# Designing a minibinder for ribosomal protein uS15

How does a small protein grip a surface where positive charges sit beside oily patches? That is the problem posed by bacterial small ribosomal subunit protein uS15, whose helices display many arginines among their nonpolar side chains. The structures and outcomes here are computed, so they are plausible predictions that no experiment has checked.

Target sequence: MTISKERKEEVISEHGAAAGDTGSPEVQIAILTERINGLTEHMRTHRKDYASRRGLLGLVSRRRRLLDYVRGQDPQRYLDIIGKLGIRK

Starting binder, with 66 residues and two helices: QEFYDILDILENILEVLEEILEEAEEEGGGEEEEEDIEELEEMIRIIRKFYREEEEWVRQLEELLQ

The two are predicted to dock like this:
């Protein structure tokens, strides 16, 4: 499942510090989270799409690596990220 | 409680994969379904491993901030 350019721009705006903040770990993790959620829902209705399953693992692994990176560099930033992703509840 | 919310996405993935696995097991007996079941079980093991590791990360940070 591919995220649209417009949705990508919305996610960047929602999670970036200012307009044009496209490379920060916070933005990348938010984009990956949206892609993972979309691909997970795609798989719910396309249960034999084997390529999507492999793609899902790739996205989860990339998100995990970014989270691990931020956690090692700036633990407070990591906590801010997990509070801002809307994963609560 | 708040620190466990990063795990929701992994829990959702596990729910979907377990539903697909359960359906494949109920359909049962096909050669294609047996390979499918093995792949799904491997994916579930990997995601559960990530879940435990990320849960540990959250717990460790809670200790540092106390």

Each candidate adds mutations to the incumbent, the best binder so far. They carry forward only if the candidate replaces it.

1. Compare the starting binder with a candidate carrying Glu2 to Trp, Met43 to Tyr, Phe50 to Tyr and Glu54 to Tyr: which is predicted to bind more tightly? The starting binder, by far. On its second helix, Met43 rests against target Arg53 and Leu57, and Phe50 against Val60 and Arg64, while both glutamates only graze the target. The larger rings may crowd the interface, but the candidate cannot be placed reliably, so the cause is uncertain.

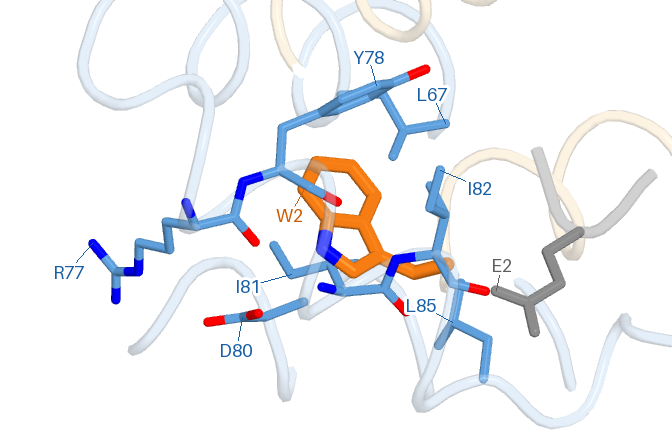
Glu2 to Trp near target Tyr78, Ile81 and Ile82, with the candidate laid onto the earlier pose, the old side chain gray, the new one orange and target residues blue. Here and below, any dashes link polar atoms that lie close in one sampled model; the text counts only contacts that most of the models share.

2. Is predicted binding preserved, improved or reduced following Asp5 to Pro, Glu19 to Gln and Gln60 to Met? Preserved, and the incumbent stays. Pro5 loses aspartate's hydrogen bond to the target Arg88 backbone but touches Gly86 and Ile87. Gln19 exchanges salt bridges with target Arg44 and Arg47 for a hydrogen bond to Arg47, suggesting that this charge is dispensable. Binder position 60 has no lasting contact either way.

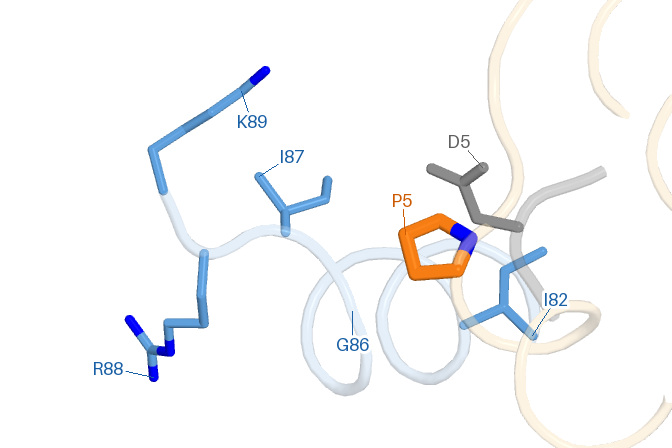
Asp5 to Pro beside target Gly86, Ile87 and Arg88.

3. Is a candidate with Glu2 to Tyr, Asp5 to Lys and Ile6 to Ala expected to keep, gain or lose binding? Likely to gain, and it becomes the incumbent with all three mutations. Early in the first helix, position 5 shifts from target Ile87 and Arg88 to Gly83, Leu85 and Gly86. Ala6 keeps its backbone hydrogen bond to target Arg63 and adds one to the Ile82 backbone, perhaps because a small side chain allows a closer approach. Tyr2 finds no regular partner, though no mutation's share is isolated.

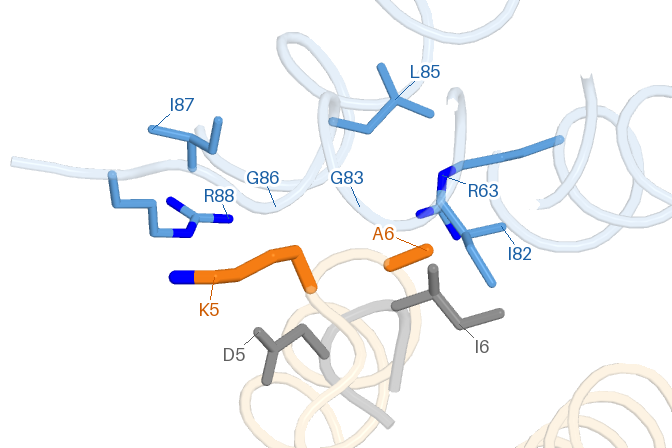
Asp5 to Lys and Ile6 to Ala with target Arg63, Ile82, Gly83 and Gly86.

4. Would Val16 to Glu, Glu19 to Asp and Glu32 to Phe be worth keeping? No, predicted binding declines sharply, and no dependable complex emerges. In the incumbent, Val16 nestles against target Thr40 and Arg44, Glu19 pairs with Arg44 and Arg47, and Glu32 is unengaged. Burying a charge at position 16 may be costly, and aspartate has less reach at 19.

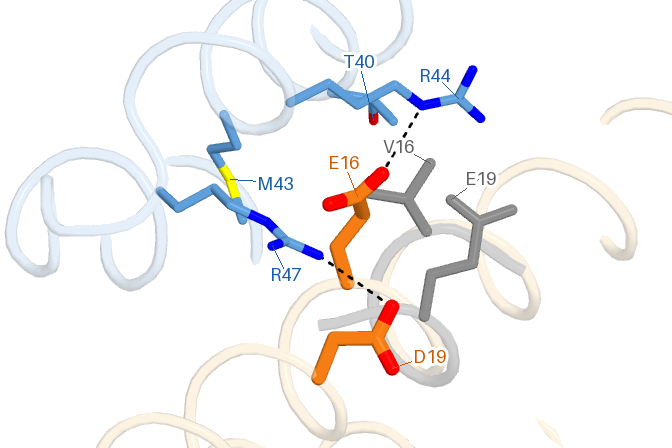
Val16 to Glu and Glu19 to Asp near target Thr40, Arg44 and Arg47.

5. What is the likely effect of Lys5 to Glu, Leu40 to Ile and Phe50 to Asp? A loss in predicted binding. Glu5 gives up lysine's contacts, while Ile40 still meets target Arg53. Asp50 forms a salt bridge with target Arg64 but no longer covers Val60, and binder Glu54 and Trp57 both lose Arg64. An ion pair may be poor compensation for a broad nonpolar ring.

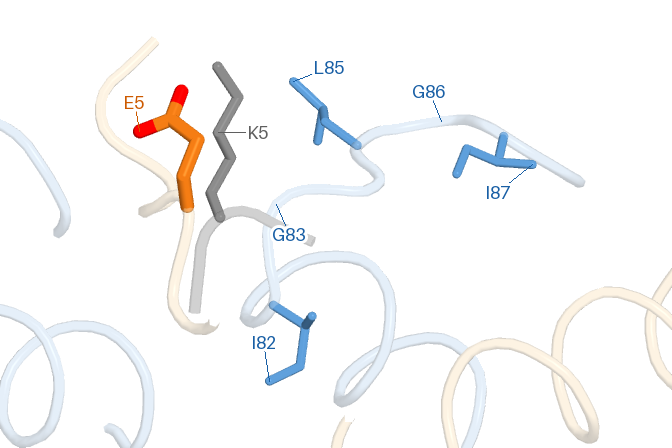
Lys5 to Glu beside target Gly83, Leu85 and Gly86.

6. Are Ile20 to Leu, Glu23 to Asp and Leu65 to Gln together predicted to be affinity-enhancing, affinity-reducing or affinity-neutral? Neutral, so they are not adopted. The first two conserve their chemistry, retaining a packing contact and a salt bridge, respectively, with target Arg47. Near the binder's end, Gln65 hydrogen-bonds to target Gln76, which leucine only brushes, without evident net benefit.

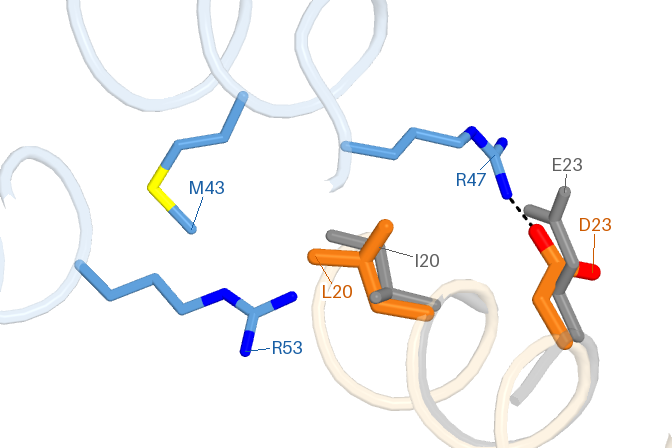
Ile20 to Leu and Glu23 to Asp around target Arg47.

7. Which should bind more tightly, the incumbent or a candidate with Asn12 to Arg, Ile13 to Glu and Phe50 to His? The incumbent, by a wide predicted margin. Its Asn12 is peripheral, but Ile13 lies against target Ile36 and Leu56, and Phe50 covers Val60 and Arg64. Polar replacements plausibly suit these largely nonpolar contacts poorly, although the candidate yields no trustworthy arrangement to inspect.

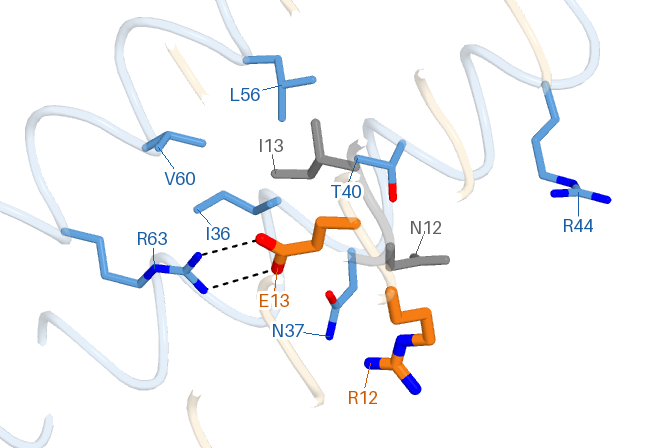
Ile13 to Glu and Asn12 to Arg near target Ile36, Arg44 and Leu56.

8. Do Ala6 to Asn, Ile9 to Thr, Glu18 to Lys and Asp36 to Glu preserve, improve or reduce modelled binding? They preserve it, leaving the incumbent in place. Asn6 retains alanine's backbone hydrogen bonds. Thr9 loses target Thr33 and Asn37, keeps Ile36 and hydrogen-bonds to Arg63. The longer Glu36 reaches target Lys48 as well as Arg53, while position 18 stays uninvolved. Salt bridges lost by binder Glu39 and Glu54 may offset the gains.

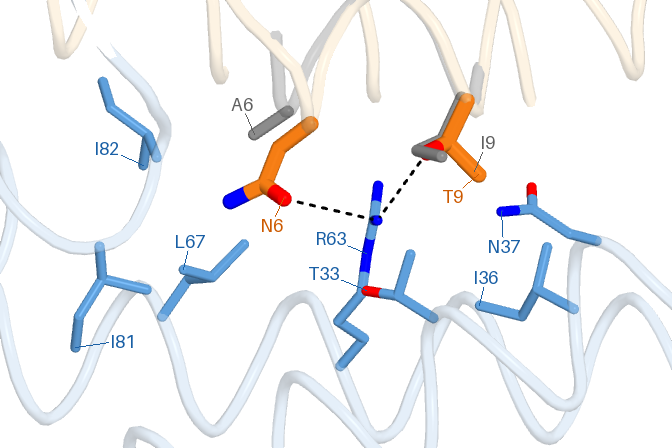
Ile9 to Thr and Ala6 to Asn with target Ile36, Arg63 and Ile82.

9. Should we expect binding to be kept, gained or lost with Ala6 to Leu, Ile13 to Tyr and Phe50 to Val? A large loss is likely. Tyr13 leaves target Ile36, touching Met43, Leu56 and Val60 and hydrogen-bonding to the Leu57 backbone. Leu6 loses the backbone bond to target Ile82, and Val50 keeps Arg64 but not Val60. Side-chain sizes may be mismatched despite the new contacts.

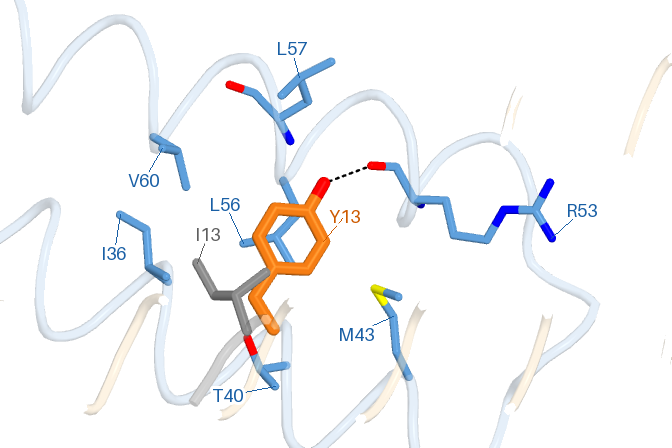
Ile13 to Tyr among target Ile36, Met43, Leu56 and Val60.

10. If Glu39 to Lys, Glu53 to Phe and Leu65 to Ala were adopted, would they be worth keeping? No, computed binding falls steeply. Lys39 loses the salt bridge to target Arg53 and brings a like charge near it. Phe53 lies along target Arg64 and Arg71 but cannot replace glutamate's ion pair with Arg64. Position 65 remains marginal, so lost charge pairing is a reasonable explanation.

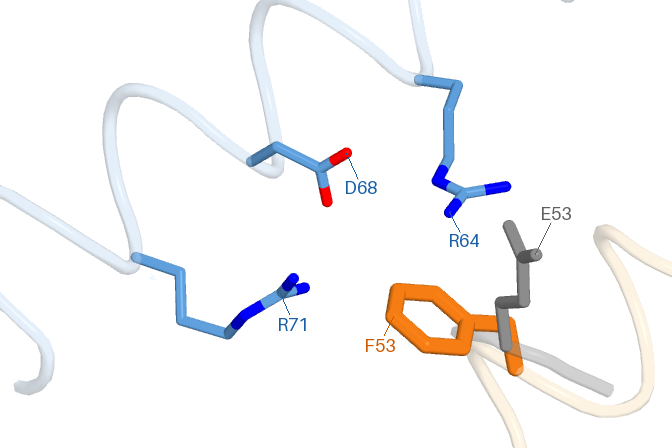
Glu53 to Phe beside target Arg64, Asp68 and Arg71.

11. What is likely to follow from Ala6 to Asn, Ile9 to Pro, Glu18 to Lys and Gly30 to Ser? No real change in predicted binding, so the incumbent remains. Asn6 here loses the backbone bonds to target Arg63 and Ile82, and Pro9 retains only Thr33. Position 18 and loop position 30 stay unengaged. New contacts from binder Leu10 to target Val60 and binder Glu33 to target Lys48 may compensate, but do not fully explain why a helix-disrupting proline is tolerated.

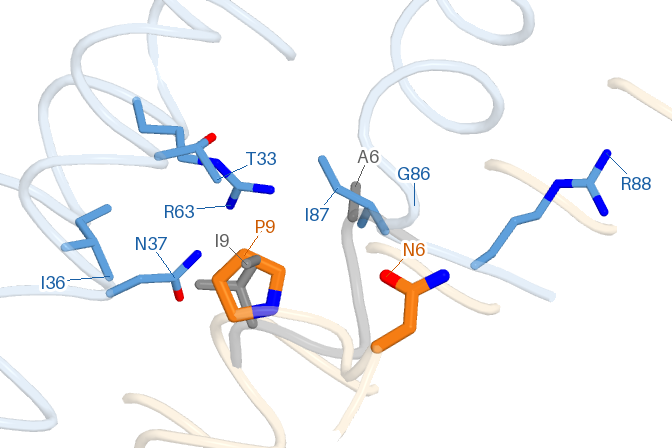
Ile9 to Pro and Ala6 to Asn near target Thr33, Arg63 and Gly86.

12. How would you categorise Lys5 to Leu, Leu40 to Glu and Trp57 to His: enhancing, reducing or neutral for predicted affinity? Reducing. Trp57 spans target Arg64, Leu67, Asp68, Arg71 and Tyr78, whereas the smaller histidine holds only Arg71. Glu40 pairs with target Arg53, but binder Asp36 and Glu39 lose that partner. Leu5's new backbone bonds to target Ile82 and Gly83 apparently cannot cover the losses.

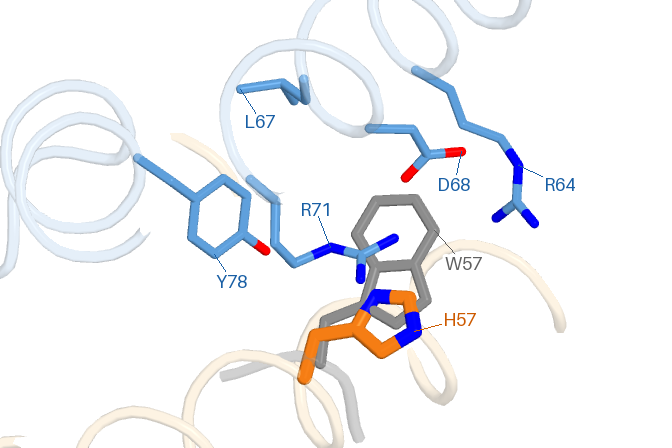
Trp57 to His with target Arg64, Leu67, Arg71 and Tyr78.

13. Set Lys5 to Ser, Glu53 to Gln, Glu54 to Tyr and Leu61 to Tyr against the incumbent: which design is modelled to bind more tightly? The incumbent, by a long way. Salt bridges to target Arg64 give way to a hydrogen bond from Gln53 and packing from Tyr54. Leu61 fits among target Arg71, Pro75, Tyr78 and Leu79, but tyrosine, perhaps too bulky, keeps only Leu79. Ser5 merely skims the target.

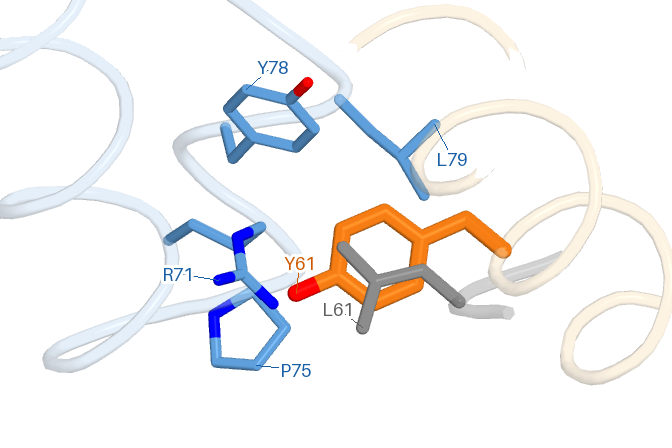
Leu61 to Tyr among target Arg71, Pro75, Tyr78 and Leu79.

14. Is expected binding preserved, improved or reduced after Glu19 to Tyr, Ile46 to Pro, Phe50 to Tyr and Glu53 to Asp? Reduced. Tyr19 leans on target Arg47 without glutamate's salt bridges, and the shorter Asp53 scarcely reaches Arg64. Pro46 loses target Leu57 and may distort the second helix. Tyr50 preserves phenylalanine's contacts, so the cause may lie with the other mutations.

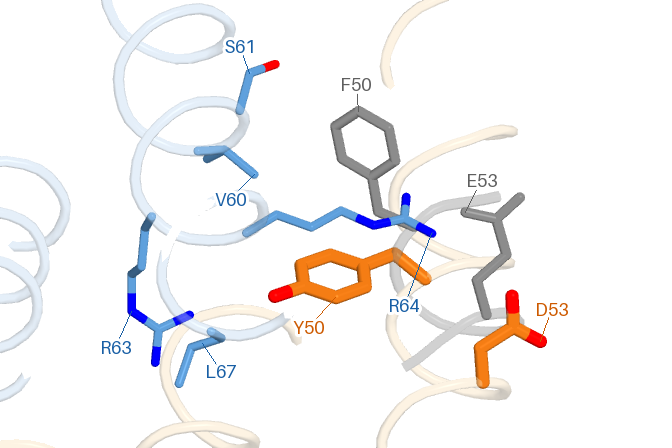
Phe50 to Tyr and Glu53 to Asp beside target Val60 and Arg64.

15. Is a candidate with Lys5 to Arg, Ile20 to Lys, Leu40 to Pro and Leu61 to Ser expected to keep, gain or lose binding? Likely to lose heavily. Its placement is uncertain, so only the old contacts offer clues. Lys20 puts positive charge where isoleucine meets target Arg47, Pro40 may disrupt the helix facing Arg53, and Ser61 offers little to fill leucine's niche by target Tyr78.

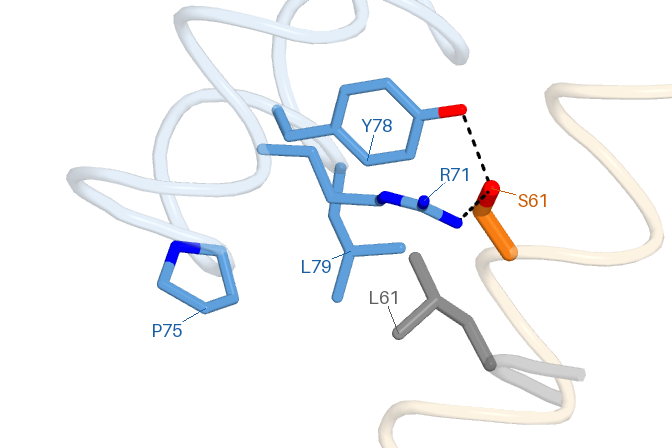
Leu61 to Ser near target Arg71, Pro75, Tyr78 and Leu79.

16. Would Gln1 to Ser, Asp8 to Glu, Asn12 to Asp and Glu23 to Asp be worth adopting? Yes, predicted binding improves, and all four pass into the new incumbent. Positions 8 and 12, previously making little contact, now engage the target's terminal Lys89: Glu8 lies against it and Asp12 forms a salt bridge. Asp23 keeps the bridge to target Arg47, Ser1 stays free, and binder Val16 adds target Met43. Recruiting Lys89 is a plausible reason, though it is not tested alone.

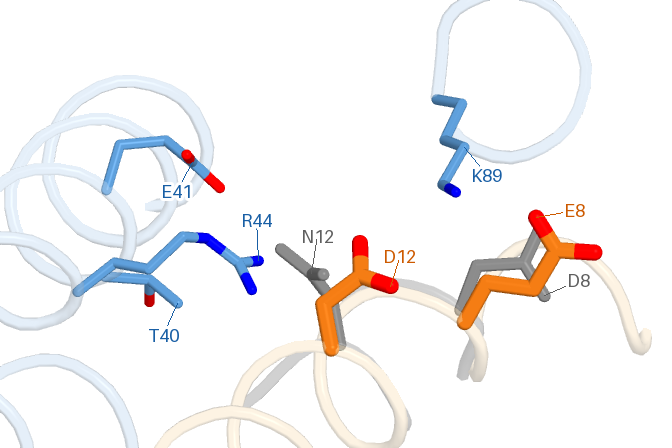
Asn12 to Asp and Asp8 to Glu with target Arg44 and Lys89.

17. What is the likely effect of Phe3 to Trp, Ala6 to Trp, Leu40 to Gln and Trp57 to Asn? A large loss in predicted binding. Asn57 retains only target Arg71 from tryptophan's broad footprint. Trp3 leaves target Leu79 and Ile82, keeping Gly83 and adding Leu85. Trp6 hydrogen-bonds to target Arg63 and Ile82, and Gln40 to Arg53, but these bonds seem insufficient to replace the lost packing.

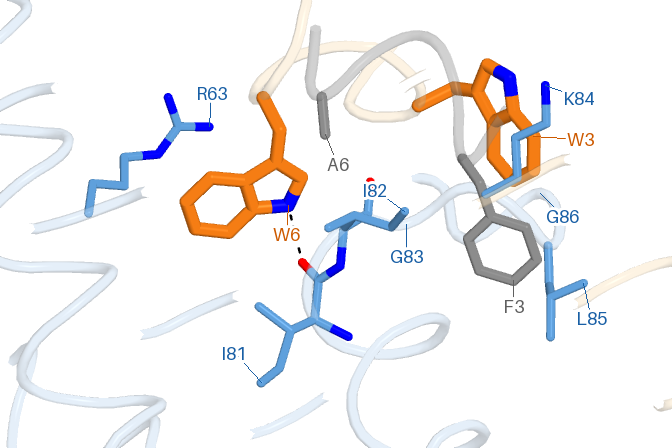
Phe3 to Trp and Ala6 to Trp near target Arg63, Ile82 and Leu85, with the old binder laid onto the new pose.

The best design is candidate 16, which also carries the mutations of candidate 3 and is predicted to bind far better than the start, with a confidently modelled interface.

Final sequence: SYFYKALEILEDILEVLEEILEDAEEEGGGEEEEEDIEELEEMIRIIRKFYREEEEWVRQLEELLQ

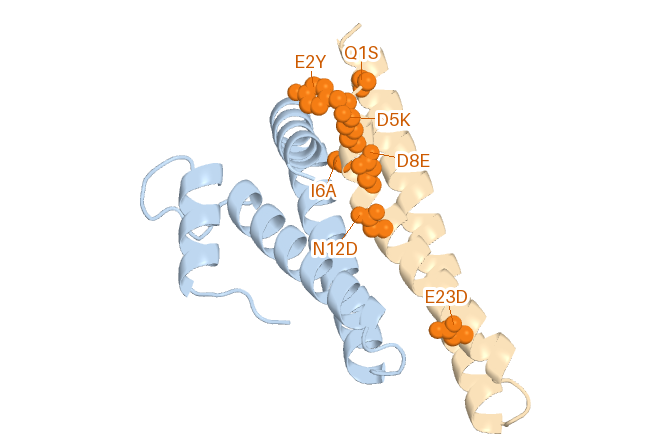
The final complex, with the target pale blue, the binder pale orange and side chains that differ from the start as orange spheres.

The predictions favor a nonpolar binder face bordered by acids, although grouped mutations make each position's role an inference. On the first helix, Ile13 meets target Ile36 and Leu56, and Val16 meets Thr40, Met43 and Arg44. On the second, Leu40 lies along target Arg53, Phe50 covers Val60 and Arg64, Trp57 spreads across Leu67, Arg71 and Tyr78, and Leu61 fits beside Pro75 and Leu79.

Around this face, the favored design pairs binder Asp12 with target Lys89, Glu19 and Asp23 with target Arg47, Glu27 with target Lys48, Asp36 with target Arg53, and Glu53 and Glu54 with target Arg64. A small residue appears to suit binder position 6, while positions 9 and 18 tolerate variety.

The predictions argue against bulk at binder position 6, charge at 13 or 16, smaller side chains at 50 or 57, and replacing Leu40, Glu53 or Leu61. They repeatedly disfavor candidates that gain a hydrogen bond or salt bridge while surrendering broad aromatic packing.